Client: My target is the EIIB domain of the Bacillus subtilis beta-glucoside-specific PTS component EIIBCA: MDYDKLSKDILQLVGGEENVQRVIHCMTRLRFNLHDNAKADRSQLEQLPGVMGTNISGEQFQIIIGNDVPKVYQAIVRHSNLSDEK

The starting design is a 92-residue minibinder: SPYALIGSVKLKNLPEEAMEELYEEFEKLGALVPIDPDPDGVDVAIIVPKGDKEKAKKAIKAFFDIVVKYGVISEEEAKKQAEEIWRKYKSQ

In silico complex, binder last:
Amino acid sequence: MDYDKLSKDILQLVGGEENVQRVIHCMTRLRFNLHDNAKADRSQLEQLPGVMGTNISGEQFQIIIGNDVPKVYQAIVRHSNLSDEK
Amino acid sequence: SPYALIGSVKLKNLPEEAMEELYEEFEKLGALVPIDPDPDGVDVAIIVPKGDKEKAKKAIKAFFDIVVKYGVISEEEAKKQAEEIWRKYKSQ
Repeated sequence: MDYDKLSKDILQLVGGEENVQRVIHCMTRLRFNLHDNAKADRSQLEQLPGVMGTNISGEQFQIIIGNDVPKVYQAIVRHSNLSDEK
Repeated sequence: SPYALIGSVKLKNLPEEAMEELYEEFEKLGALVPIDPDPDGVDVAIIVPKGDKEKAKKAIKAFFDIVVKYGVISEEEAKKQAEEIWRKYKSQ
């Protein structure tokens, strides 16, 4: 899987890096705080290879990746100015 | 992706033996059940092959039968959530 390409596509489809307030991950999901959830293109995100689905829980925008999520997360941090948060 | 998320369920807790049974049963079904601890409990995804309505129905039933068996949620709450997930899936 090309994690660099996937991470760049995810960043674009969540509305760009400027729309991302915070990103973290758990065992299988990316968890975004977005400034505007409406800018996320859920249909296109769900067509990406390696994305199993998207979910909104409260205000948190979630992308279900599976067990490779840590590699996708690190690629997101690598291709952005977002902080690696714990 | 050849799979589709048909439901995301937040549980207060999930015993290890329930997790093991979910993984085993979903493997038999050809479905996926990613489990994620989070500060508010445990998030569980129900994921099936795209367009496979029979697997979707079986996966929803299996998930809620197991979490009721281990006392994670009540039978009444499970019925309500299962019906909501199925209704939303069918509307797609």

Where does it sit?

Consultant: The site spans the target's Cys26–Thr28 loop, nearby Arg29 and Arg31, a strand surface around Met52 and Ile64, and helical Glu46 and Gln47. All structures and binding effects here are computed predictions, not experimental findings. Each mutant is compared with the template, the best design so far.

Client: Take leucine 5 to threonine, aspartate 36 to isoleucine and alanine 45 to glutamine. Leu5 contacts target Met52 and Ile64, Asp36 grips the target loop and Arg29, and Ala45 grazes the surface.

Consultant: A large predicted loss, with no reliable placement of the binder. Losing Asp36's hydrogen bonds and salt bridge is a plausible cause, though not isolated.

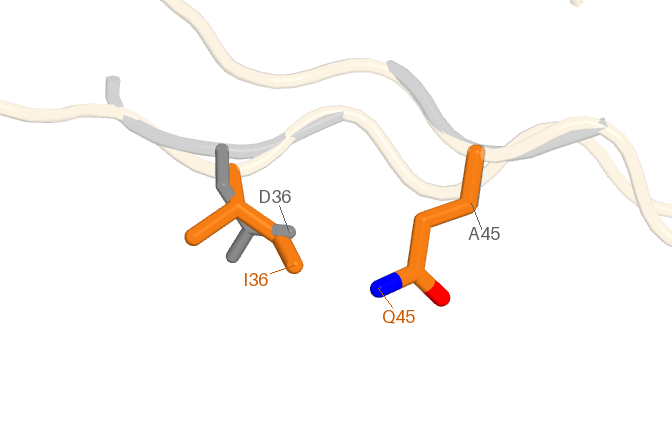
Aspartate 36 to isoleucine and alanine 45 to glutamine, old binder overlaid on the new pose, with old side chains gray, new ones orange and no target residues (otherwise blue) in range. Throughout, dashed lines are the polar contacts of just the one model drawn; a bond that most other predictions lack is treated as absent in the text.

Client: What about isoleucine 47 to valine? This strand residue rests against target Met52.

Consultant: It is predicted to bind better and becomes the template. Val47 still meets target Met52, while binder Leu5 leaves target Ile64. The contacts don't explain the gain.

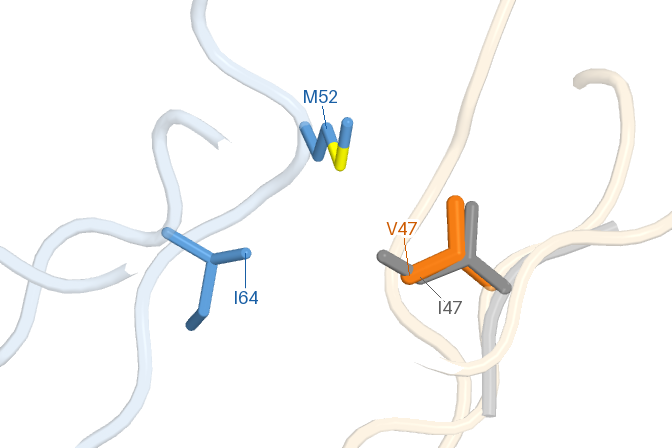
Isoleucine 47 to valine, with target Met52 and Ile64.

Client: And alanine 4 to lysine, isoleucine 6 to valine and proline 37 to glutamine? Ala4 brushes target Met52, Ile6 has no lasting contact, and Pro37 touches target Met27.

Consultant: The calculation slightly favors them, so all carry forward. Lys4 forms a salt bridge with target Glu46, whose backbone now also bonds to binder Ser1. Val6 and Gln37 have no stable partners, so the Glu46 contacts may be responsible.

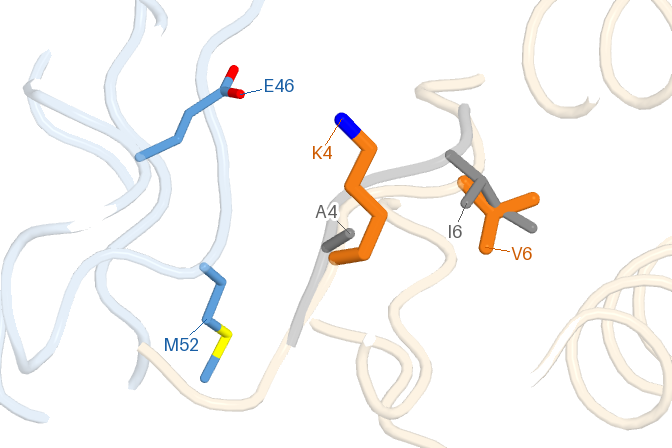
Alanine 4 to lysine and isoleucine 6 to valine, with target Glu46 and Met52.

Client: How about serine 1 to methionine, tyrosine 3 to leucine and lysine 10 to leucine? Ser1 hydrogen-bonds to the target backbone at Glu46, Gln47, Leu48 and Val51; Tyr3 and Lys10 skim target Met52 and Ser57, respectively.

Consultant: Predicted binding is essentially unchanged, and the template stays. Met1 lets go, and both leucines make only glancing contact. New bonds from binder Lys4 to the target backbone may compensate.

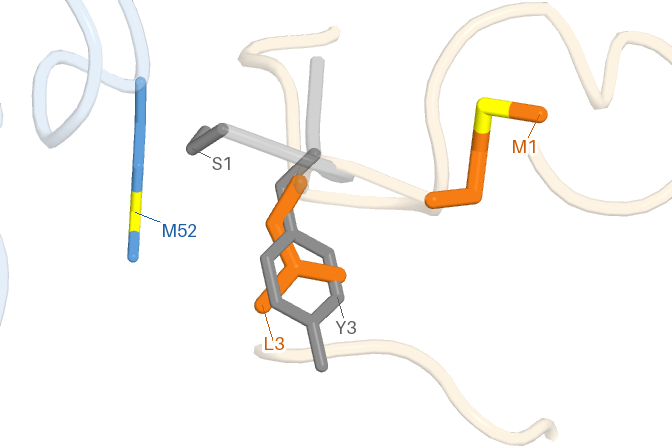
Serine 1 to methionine and tyrosine 3 to leucine near target Met52, old binder overlaid on the new pose.

Client: Consider serine 8 to asparagine, proline 34 to phenylalanine and aspartate 38 to methionine, all on strands. Ser8 hydrogen-bonds to target Arg29, Pro34 touches target Thr28, and Asp38 pairs with target Arg31.

Consultant: This is predicted to boost binding and becomes the template. Asn8 keeps its bond and adds target Asn55. Phe34 covers target Thr28, Met52, Ile64 and Gly66, while Met38 lies against target Cys26 and Arg31. Together they probably bury more nonpolar surface.

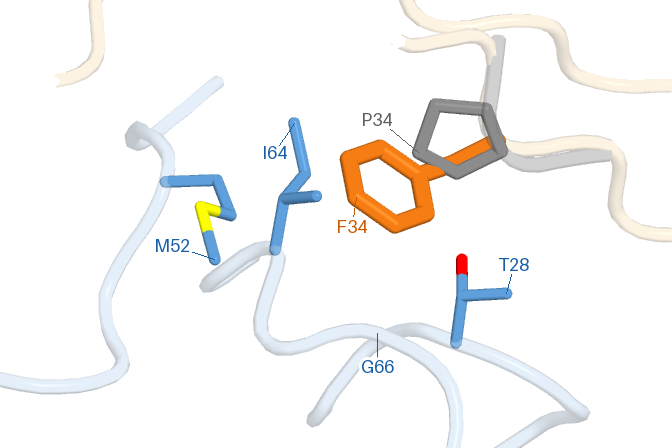
Proline 34 to phenylalanine, with target Thr28, Met52, Ile64 and Gly66.

Client: What of serine 1 to asparagine, leucine 5 to serine and aspartate 36 to asparagine? Ser1 holds the target backbone, Leu5 meets target Ile64, and Asp36 bonds to target Met27, Thr28 and Arg29.

Consultant: It is strongly disfavored by the calculation, and no dependable pose emerges. Asparagine has aspartate's size without its charge, so that charge may matter, although the other mutations could contribute.

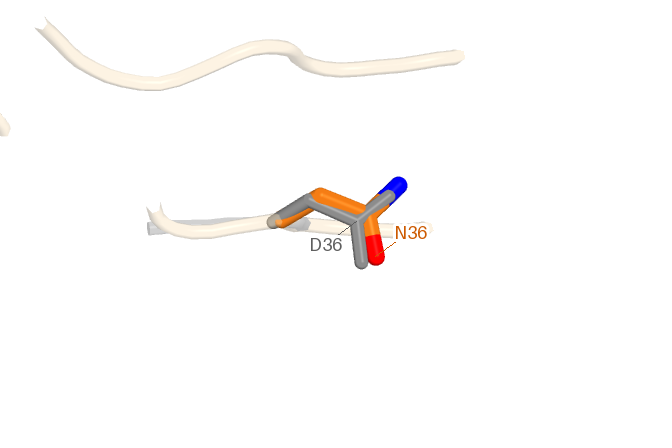
Aspartate 36 to asparagine, old binder overlaid on the new pose, with no target residue in range.

Client: And methionine 38 to aspartate alone? Met38 leans on target Cys26 and Arg31.

Consultant: That is predicted to bind far worse. Asp38 regains its salt bridge with target Arg31 but leaves Cys26, and binder Ser1 loses backbone bonds. Nonpolar packing seems worth more here than an ion pair, which must compete with water.

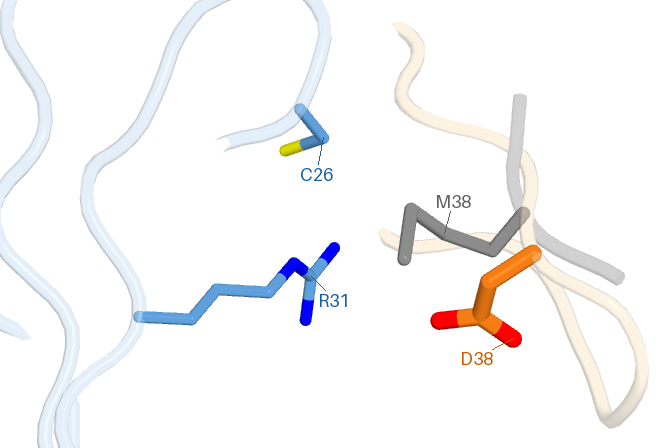
Methionine 38 to aspartate, with target Cys26 and Arg31.

Client: Suppose methionine 38 to glutamate comes with leucine 14 to isoleucine and tyrosine 23 to arginine. Unlike Met38, the binder's loop residue Leu14 and helical Tyr23 have no regular target contact.

Consultant: A predicted loss. Glu38 lies along target Arg31 and pairs with its charge but misses Cys26, while the other two remain off the interface. This again suggests that charge cannot replace methionine's packing.

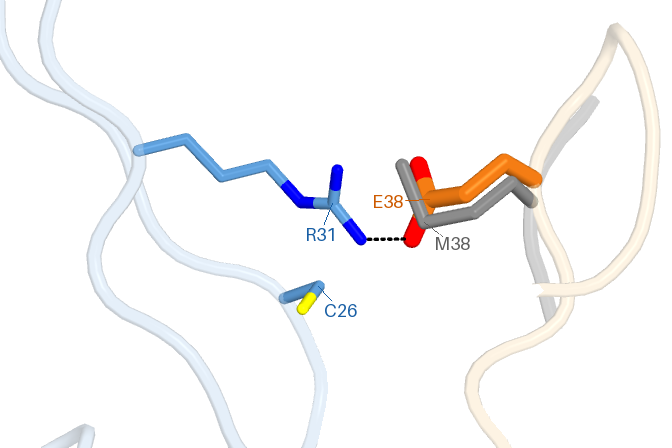
Methionine 38 to glutamate, with target Cys26 and Arg31.

Client: What about lysine 10 to tyrosine, aspartate 36 to isoleucine and methionine 38 to tyrosine? Lys10 hydrogen-bonds to target Ser57; Asp36 and Met38 engage the target loop and arginines.

Consultant: They are predicted to diminish binding sharply, leaving the pose uncertain. Every mutant so far lacking Asp36 behaves this way, which suggests an anchor, though none changes it alone.

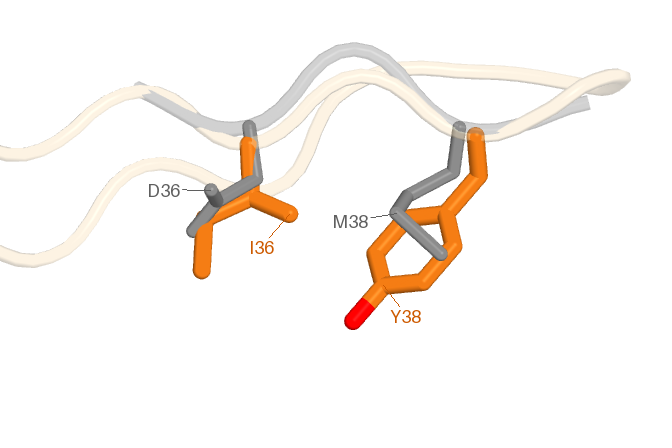
Aspartate 36 to isoleucine and methionine 38 to tyrosine, old binder overlaid on the new pose, with no target residue in range.

Client: And leucine 5 to proline? Leu5, in the first strand, sits against target Ile64.

Consultant: Predicted binding is about level, so the template stands. Pro5 touches target Glu46 and Gly53 instead, and binder Val47 leaves target Met52. The trades may cancel, and leucine itself appears dispensable.

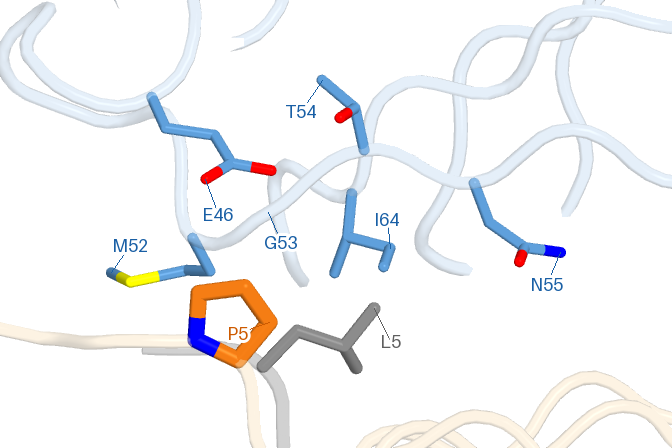
Leucine 5 to proline, with target residues including Glu46, Met52, Gly53 and Ile64.

Client: Take valine 47 to isoleucine with lysine 50 to arginine. Val47 contacts target Met52; Lys50, in a loop, grazes target Glu46 and Gln47.

Consultant: A slight predicted gain makes this the template. Ile47 keeps the same contact, and Arg50 hydrogen-bonds to target Glu46's backbone. Since valine is favored in the earlier comparison, arginine's reach may be what helps, but the surrounding sequence differs now.

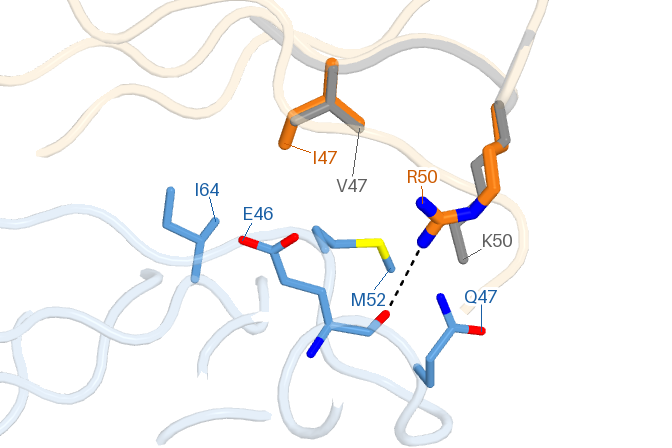
Lysine 50 to arginine and valine 47 to isoleucine, with target Glu46, Gln47, Met52 and Ile64.

Client: How about phenylalanine 34 to proline, methionine 38 to aspartate and aspartate 43 to alanine? Phe34 covers the patch around target Ile64, Met38 meets target Cys26 and Arg31, and Asp43 pairs with that arginine.

Consultant: The calculation disfavors it. Pro34 reaches only target Thr28 and Ile64, Asp38 pairs with target Arg31, and Ala43 hardly reaches target Arg29. Reduced packing is a likely cause, though the effects cannot be separated.

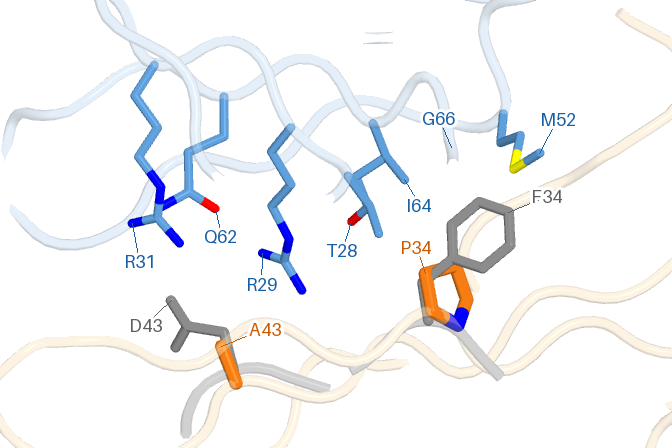
Phenylalanine 34 to proline and aspartate 43 to alanine, with target residues including Thr28, Arg29, Arg31 and Ile64.

Client: And phenylalanine 34 to proline with valine 6 to isoleucine and asparagine 8 to serine? Phe34 covers that same patch, Val6 has no steady partner, and Asn8 contacts target Arg29 and Asn55.

Consultant: It is predicted to bind worse. Ser8 keeps only target Arg29, Pro34 misses target Met52 and Gly66, and binder Leu5 loses its backbone bond to that methionine. With Met38 retained, this points toward the aromatic ring, without isolating it.

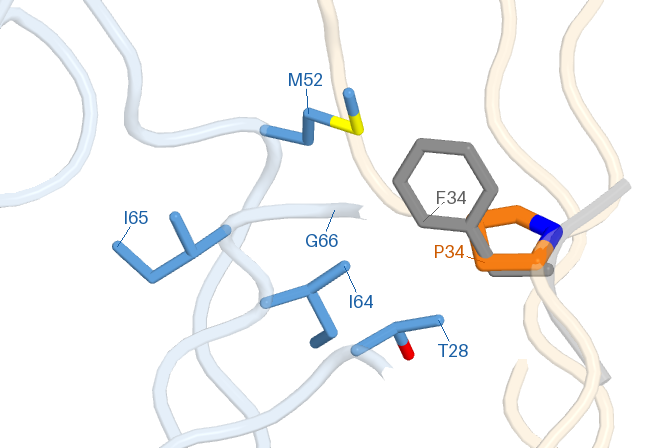
Phenylalanine 34 to proline, with target Thr28, Met52, Ile64, Ile65 and Gly66.

Client: What of tyrosine 3 to methionine and methionine 38 to tryptophan? Tyr3 rests on target Met52, and Met38 on target Cys26 and Arg31.

Consultant: The pair is predicted to diminish binding. Both keep those contacts and Trp38 adds target Ile24, but binder Ser1 loses backbone bonds. The bulky ring may shift the binder, or Tyr3 may be missed.

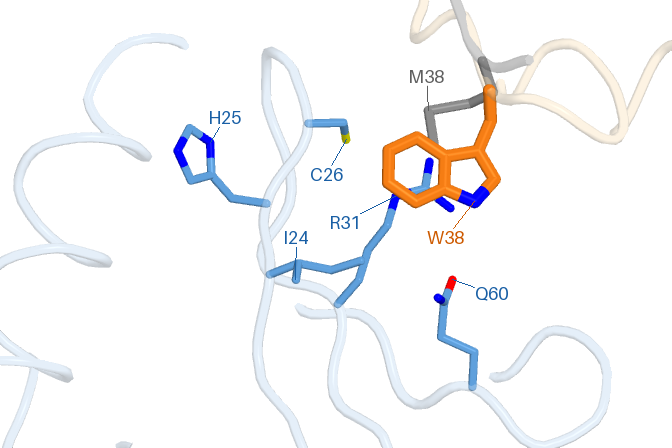
Methionine 38 to tryptophan, with target residues including Ile24, Cys26 and Arg31.

Client: Which design comes out best?

Consultant: The template carrying Lys4, Val6, Asn8, Phe34, Gln37, Met38 and Arg50, predicted to bind far better than the start, with a confidently modelled interface: SPYKLVGNVKLKNLPEEAMEELYEEFEKLGALVFIDQMPDGVDVAIIVPRGDKEKAKKAIKAFFDIVVKYGVISEEEAKKQAEEIWRKYKSQ

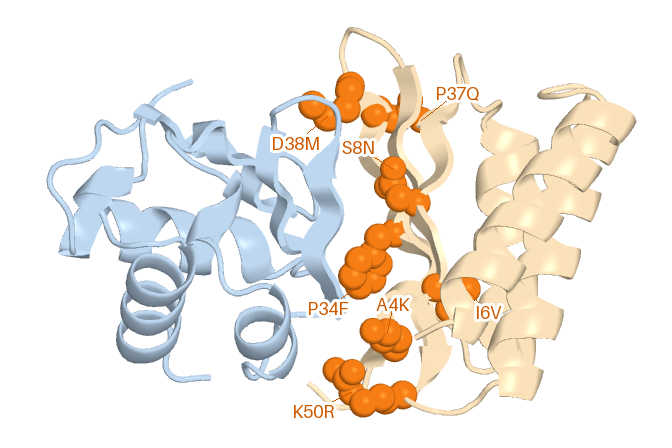
The final complex, target pale blue and binder pale orange, with side chains that differ from the start as orange spheres.

Client: So what does this target want?

Consultant: The predictions favor a binder strand presenting an aromatic ring at 34 for the target's Met52 and Ile64 patch, aspartate at 36 for its loop and Arg29, and flexible, nonpolar methionine at 38 for its Cys26 and Arg31. Only Met38 among these is supported by a single mutation.

Around them, the favored design sets Tyr3 and an aliphatic residue 47 against target Met52, Asn8 and Asp43 against the target's arginines, and Ser1 and Arg50 against its backbone near Glu46. The predictions argue against acids at 38 and, less directly, against replacing Asp36, proline at 34 or bulky rings at 38.